# Nanobody substitutions against thymidylate kinase

The target is thymidylate kinase from Cellvibrionales.

Target sequence: MDLSHMRTLYEIGRITDVMAVADNKDGSWHIDCHDLWGRTLHLTTTTGDACHFTSLDAASEAAHDIGFKEIHIVEH

Starting nanobody, numbered sequentially along its chain: QLQLVESGGGLVQAGGSMRLSCAASGSISGYVMGWHRQAPGKQRELVAAIKGGRQATDDSVKGRFTISRDNTKNTVYLQMNSLKVEDTAVYYCARRDRGYREPTYWGQGTQVTVSS

Predicted complex (target, then binder):
Amino acid sequence: MDLSHMRTLYEIGRITDVMAVADNKDGSWHIDCHDLWGRTLHLTTTTGDACHFTSLDAASEAAHDIGFKEIHIVEH
Amino acid sequence: QLQLVESGGGLVQAGGSMRLSCAASGSISGYVMGWHRQAPGKQRELVAAIKGGRQATDDSVKGRFTISRDNTKNTVYLQMNSLKVEDTAVYYCARRDRGYREPTYWGQGTQVTVSS
């Protein structure tokens, strides 16, 4: 799901929470959302590739761009 | 620790209506609240969910069941109309905390029995 589609899902109320999830390999982050049913939706580029953010601040900006005011942080 | 207490279940004729309530001992604002049901010999299934002003129902109950909430009373409701025998189940209220896929708190359940 790219950013534009995630914004649409947020606006129509299909997604409920956003997580900034630490990647295991290199200190990067990715964004996942849950829907009302608890399904996981992954944020991707417009070509369907995984989005990786070099900092938590960058991941947080993406979550705010989707429409969320609060972000859950997941670290391993 | 959060407690969830369901009420309003009982026996009803097919085609009838019933309203379930779920009283929470703490805040429900900002969480996904849901109604699940478990029929005999079946897995527990989510039938309706609500967060803020956003709600959805399972296709099996679409147009018949409506979830709502009153944040000032920490209470969630399930309005069930046009009840069918297959709606017979124990109905559970649940809260899903942020970042979780599954509910973290469950009520004790209330029996709904729909007779023909």

None of these binders has been made or tested; all structures and binding effects are computed predictions.

## CDR2 and CDR3 at the interface

Problem 1. The binder's R54, in CDR2, rests against target G13, and the backbone of G99, in CDR3, hydrogen-bonds to target D17. Would the R54→Q, G99→A variant bind better or worse than the starting design?

Solution. Worse, by prediction, so the starting design stays. The variant has no reliable modelled placement, leaving no contacts to show which substitution is responsible.

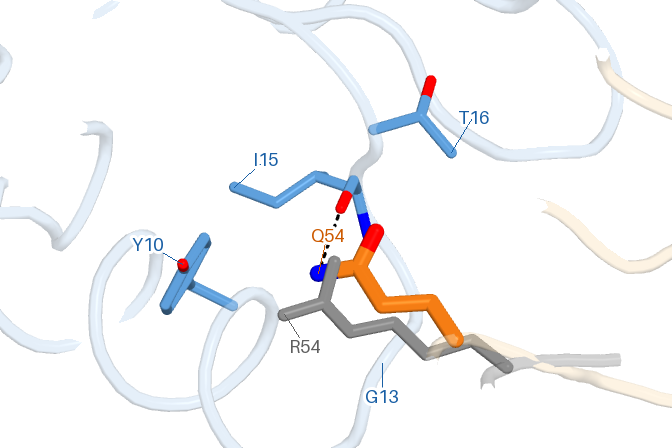
R54→Q beside target Y10, G13, I15 and T16, with the old side chain gray, the new one orange and target residues blue. Dashes in these pictures mark polar contacts in a single prediction; some don't hold up in repeat predictions, and the text doesn't count them.

Problem 2. The binder's A49, in CDR2, lies against target L36 and W37, while R101, in CDR3, meets target H34. What do A49→V and R101→Q do to binding?

Solution. They strengthen predicted binding and are carried forward. Both positions keep their partners, binder D58 gains contact with target W37, and binder R96 loses its salt bridge to target D17. Fuller hydrophobic packing or a neutral side chain beside H34 might help, but neither substitution is isolated.

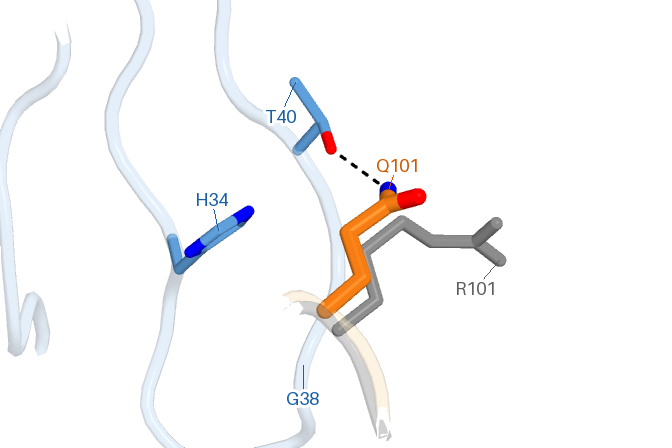
R101→Q with target H34, G38 and T40.

Problem 3. The binder's V32, in CDR1, now touches target T16 and L36, and G99 bonds through its backbone to target D17. Do V32→M and G99→Y reduce binding?

Solution. Yes, predicted binding falls sharply, and no convincing complex forms in the model. Both substitutions add bulk, so crowding at either position is plausible.

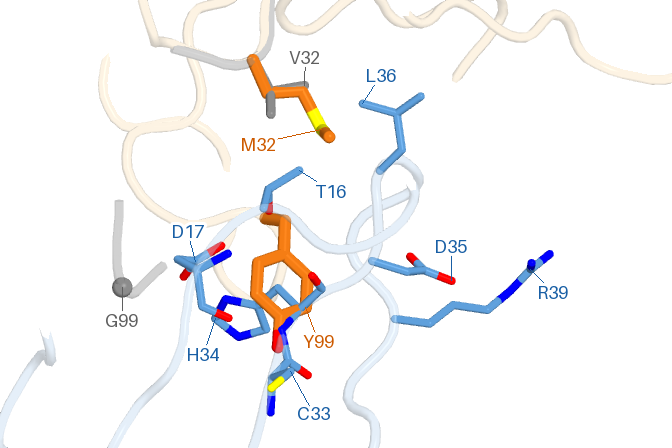
V32→M and G99→Y laid onto the earlier design's pose, near target T16, D17, H34 and L36.

Problem 4. In CDR2, K51 lies against target T16 and hydrogen-bonds to its backbone. Binder R54 touches target G13 and bonds to the backbone of I12. Would the K51→S, R54→W variant bind better or worse than the best design so far?

Solution. Far worse, as modelled. S51 only grazes target T16 and L36, W54 rests on I12 and G13, and binder V32 loses L36. Both hydrogen bonds disappear. Serine is probably too short to replace lysine, though tryptophan may share the blame.

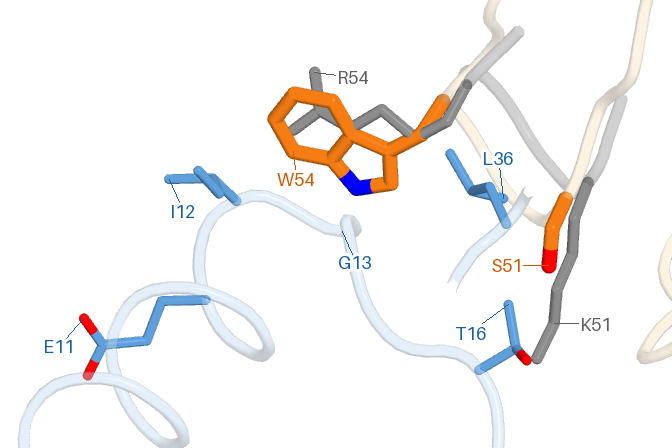
K51→S and R54→W with target I12, G13, T16 and L36.

Problem 5. Binder V32 sits against target T16 and L36, and binder R54 reaches target I12 and G13. What do V32→Q and R54→L do to binding?

Solution. They greatly weaken predicted binding, leaving no dependable pose. A longer, polar glutamine may fit poorly where valine meets leucine and threonine, but its effect is entangled with that of R54→L.

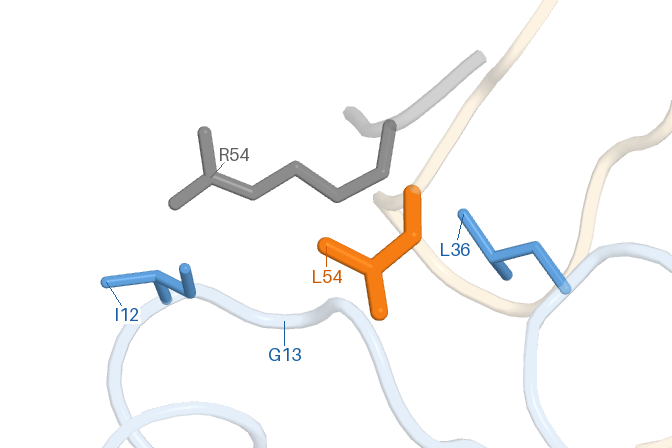
R54→L with target I12, G13 and L36.

Problem 6. In CDR3, R96 hydrogen-bonds to target T16 and the backbones of D35 and L36, while R98 leans on target H72. Do R96→F and R98→L reduce binding?

Solution. Yes, the computed loss is large, and the binder's placement becomes uncertain. Phenylalanine cannot supply arginine's side-chain hydrogen bonds, a likely cost whatever leucine contributes.

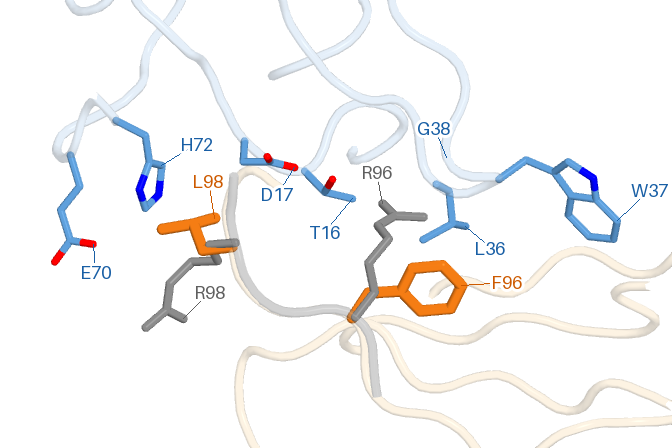
R96→F and R98→L laid onto the earlier design's pose, near target T16, D17, L36 and H72.

## Around the target's G13 and L36–W37 loops

Problem 7. Binder R54 bonds to the target's I12 backbone and touches G13, while T57, also in CDR2, skims target W37. Would the R54→L, T57→S variant bind better or worse than the best design so far?

Solution. It is predicted to bind worse. L54 keeps the G13 contact without the hydrogen bond, and S57 still skims W37. Leucine may retain bulk without a compensating polar interaction, or serine may support CDR2 less well.

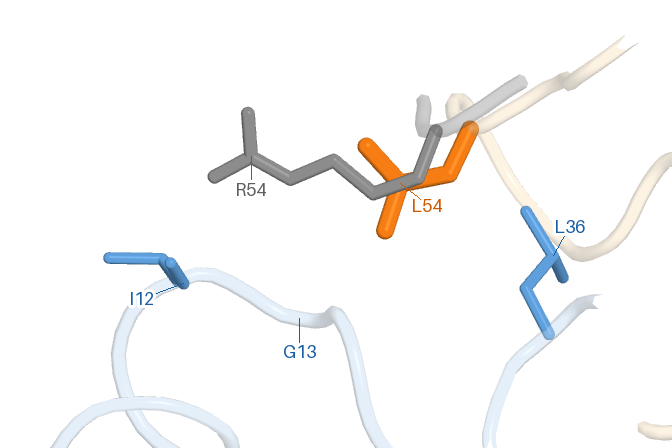
R54→L beside target I12, G13 and L36.

Problem 8. Binder K51 hydrogen-bonds to the target's T16 backbone, and Q55, in CDR2, lightly brushes target R14 and L36. What do K51→E and Q55→W do to binding?

Solution. They weaken modelled binding severely. E51 hardly reaches T16 or L36, and W55 makes only glancing contact with L36. Glutamate cannot donate a hydrogen bond to a backbone carbonyl as lysine can, which may explain part of the loss.

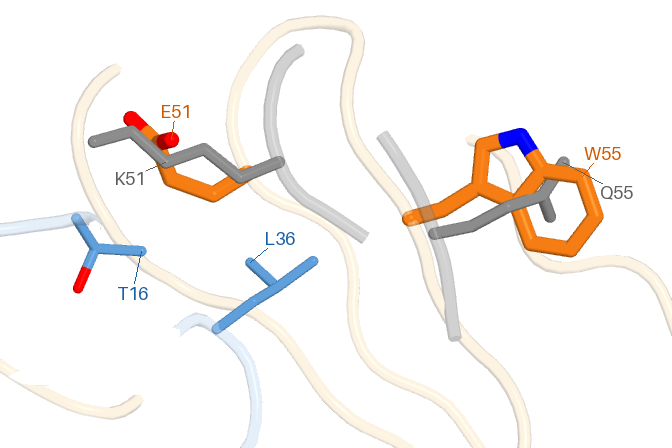
K51→E and Q55→W with target T16 and L36.

Problem 9. Binder R96 hydrogen-bonds to target T16, D35 and L36, and binder G99 to target D17. Do R96→H and G99→E reduce binding?

Solution. Yes, predicted binding drops steeply, with no trustworthy pose. Histidine probably cannot span arginine's partners, and glutamate would bring negative charge close to D17; either could matter.

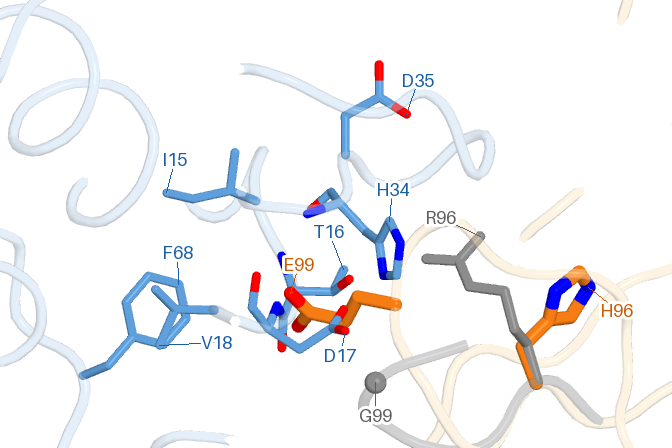
R96→H and G99→E laid onto the earlier design's pose, near target T16, D17, H34 and D35.

Problem 10. Binder V49 contacts target L36 and W37, and binder R98 contacts target H72. Would the V49→A, R98→P variant bind better or worse than the best design so far?

Solution. Better, by prediction, and both substitutions are kept. The restored A49 touches the same partners, P98 settles against target D17, and binder R96 regains its salt bridge to D17, although binder V32 loses target L36. Proline may hold CDR3 in a useful shape, but the salt bridge was also present with alanine in the starting design, so credit cannot be assigned.

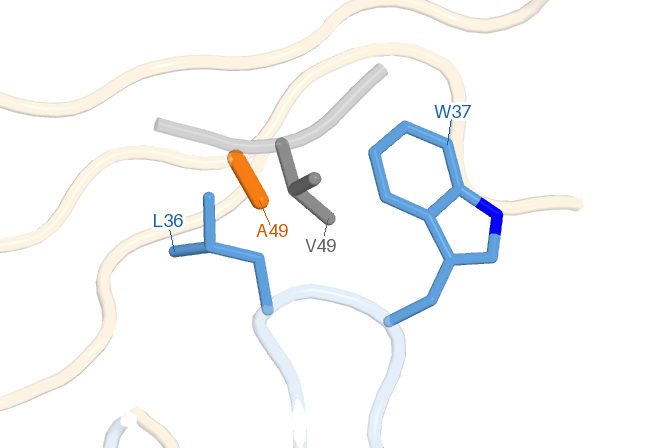
V49→A with target L36 and W37.

Problem 11. Binder R54 now lies against target I12 and G13 without a hydrogen bond. What does R54→G do to binding?

Solution. It strengthens predicted binding and is carried forward. G54 scarcely touches target G13 and L36, while binder P98 gains contact with target H72. A side chain is apparently dispensable here; glycine may relieve crowding or let CDR2 turn more easily.

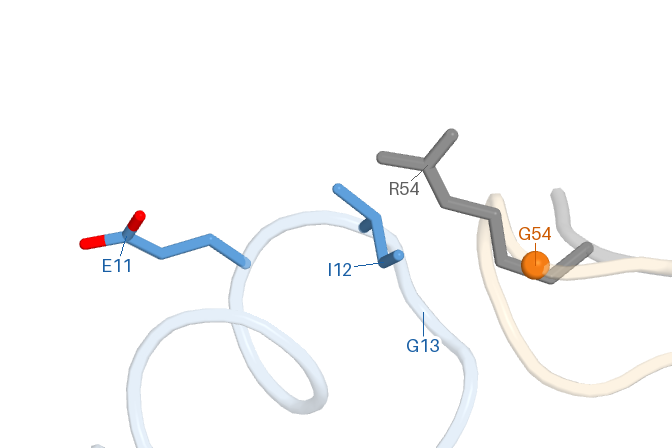
R54→G with target E11, I12 and G13.

## Along the target's T16–D17 and H34 strands

Problem 12. Binder G99 meets the target through a backbone hydrogen bond to D17. Does G99→N reduce binding?

Solution. Yes, it reduces predicted binding. N99 keeps that bond and adds contacts with target M19 and H72, and binder Q101 gains packing against target G38. However, D17 loses its salt bridge with binder R96 and its contact with P98, and binder Y100 loses its backbone bond to target H34. Making room for a side chain seems to shift the loop away from more valuable interactions.

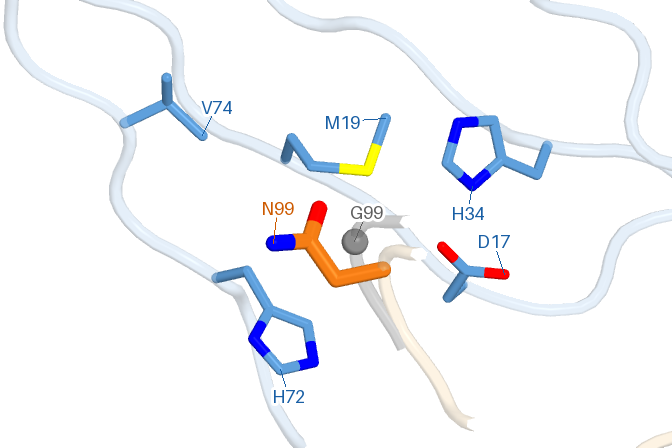
G99→N with target D17, M19, H34 and H72.

Problem 13. In CDR2, A56 rests on target W37. Binder R96 pairs with target D17 and hydrogen-bonds to T16, D35 and L36. Would the A56→M, R96→N variant bind better or worse than the best design so far?

Solution. Far worse in the prediction, which yields no credible bound arrangement. Asparagine lacks arginine's reach and charge, and methionine may crowd W37, but their effects cannot be separated.

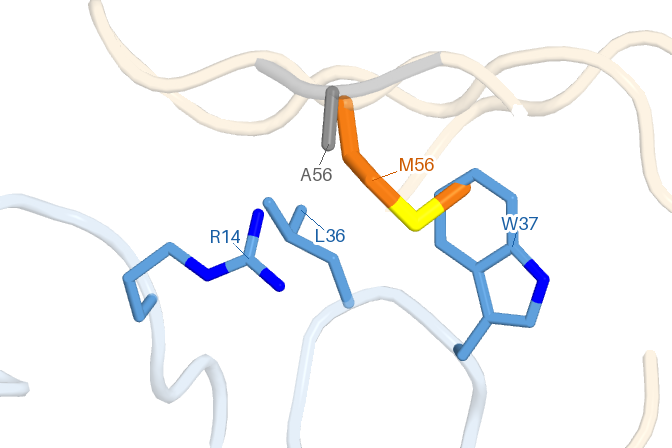
A56→M laid onto the earlier design's pose, near target R14, L36 and W37.

Problem 14. Binder K51 touches target T16 and bonds to its backbone, while the backbone of Y100, in CDR3, bonds to target H34. What do K51→R and Y100→G do to binding?

Solution. They greatly weaken computed binding. R51 touches T16 without the hydrogen bond, while G100 keeps the bond to H34. Binder Q101 gains packing against target G38, but target D17 loses the R96 salt bridge and the P98 contact. Arginine may have unsuitable geometry despite its charge, and glycine may loosen CDR3.

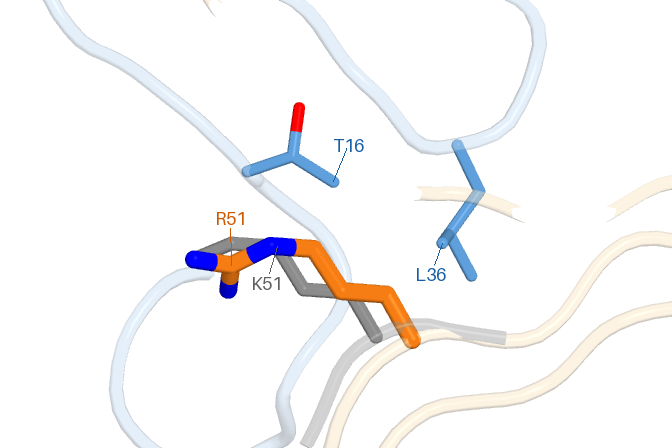
K51→R with target T16 and L36.

Problem 15. Binder R96 links target T16 and D17 with the backbones of D35 and L36. Does R96→Y reduce binding?

Solution. Yes, the predicted reduction is large, and the binder has no well-defined placement. This single substitution isolates the position's importance. Tyrosine's neutral ring and lone hydroxyl probably cannot replace a charged group that donates hydrogen bonds in several directions.

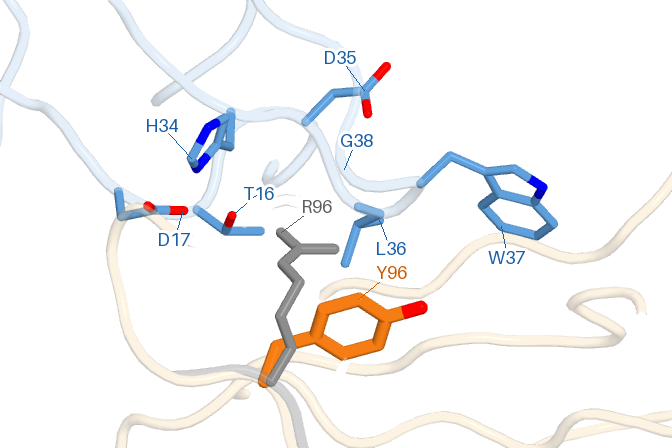
R96→Y laid onto the earlier design's pose, near target T16, D17, D35 and L36.

Problem 16. Binder P98 touches target D17 and H72. Binder Q101 lies against target H34 and now hydrogen-bonds to T40 and the G38 backbone. Would the P98→R, Q101→D variant bind better or worse than the best design so far?

Solution. It is expected to bind worse. R98 trades proline's contacts for a salt bridge with target E70, and D101 keeps H34 but loses the hydrogen bonds. The new charge pair apparently cannot offset losing proline's fit, glutamine's longer amide side chain, or both.

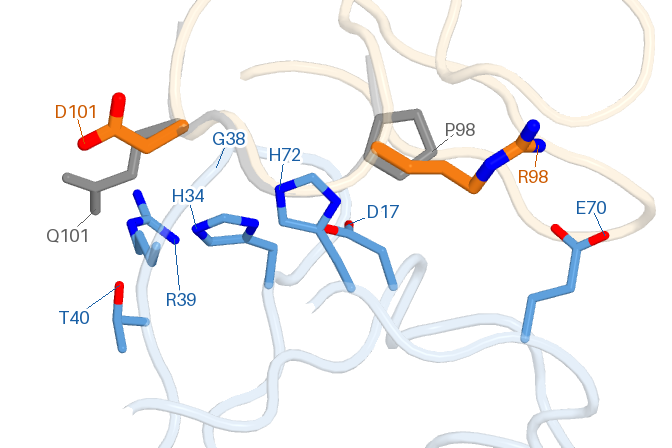
P98→R and Q101→D with target D17, H34, G38, T40, E70 and H72.

Problem 17. Binder V32 nestles against target T16. What does V32→D do to binding?

Solution. It weakens predicted binding drastically, and no reliable pose emerges. Aspartate is close to valine in size, so the likely problem is a negative charge at a nonpolar contact, close to the target's acidic D17.

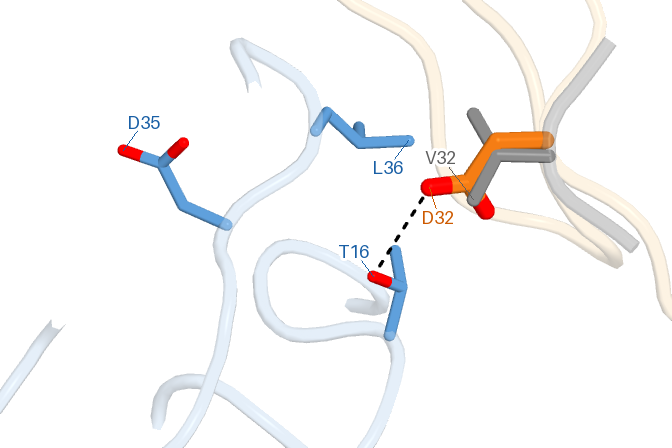
V32→D with target T16, D35 and L36.

Problem 18. Binder T57 grazes target W37, and binder Y100 bonds through its backbone to target H34. Do T57→I and Y100→F reduce binding?

Solution. No, predicted binding holds, and the best design so far stays unchanged. Both positions keep their contacts, while binder A56 gains target L36 and binder D58 gains target W37, without clear benefit. The tyrosine hydroxyl seems unnecessary, consistent with a bond made by the backbone.

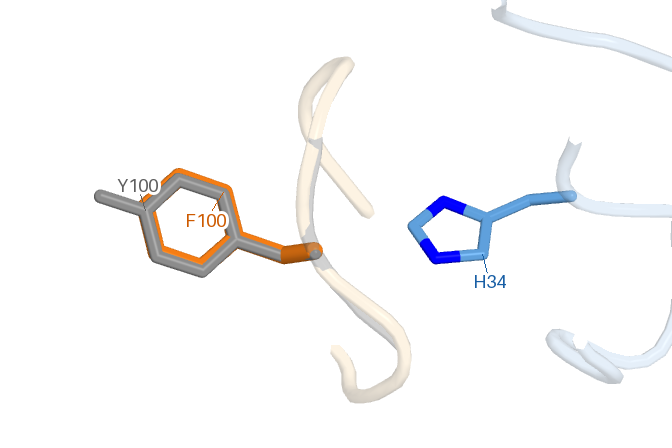
Y100→F with target H34.

## The whole interface

The best design overall is the variant from Problem 11: QLQLVESGGGLVQAGGSMRLSCAASGSISGYVMGWHRQAPGKQRELVAAIKGGGQATDDSVKGRFTISRDNTKNTVYLQMNSLKVEDTAVYYCARRDPGYQEPTYWGQGTQVTVSS

It differs from the start by R54→G, R98→P and R101→Q. It is predicted to bind far better, with moderate confidence in the modelled interface.

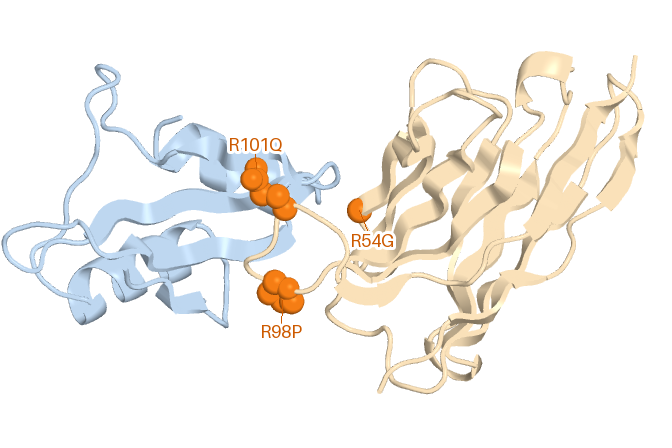
The final complex, with the target pale blue, the binder pale orange and the side chains that differ from the start as orange spheres.

The predictions favor a binder centered on R96, whose charge and reach connect target T16 and D17 to the D35–L36 backbone. Beside target T16, they favor compact, nonpolar V32 and hydrogen-bonding K51, although lysine is only ever replaced alongside another residue. The target's hydrophobic L36–W37 loop is met by the binder's small A49 and A56 and by framework L46.

In CDR3, the favored combination is proline at 98, glycine at 99, an aromatic residue at 100 and glutamine at 101. This preserves backbone bonds to target D17 and H34 and allows hydrogen bonds to G38 and T40, though only position 99 is varied alone. At binder position 54, glycine is preferred to arginine.

The predictions argue against replacing R96, putting negative charge at 32, adding a side chain at 99 or giving up K51's hydrogen bond. They favor preserving the network around target D17 over adding contacts at its expense.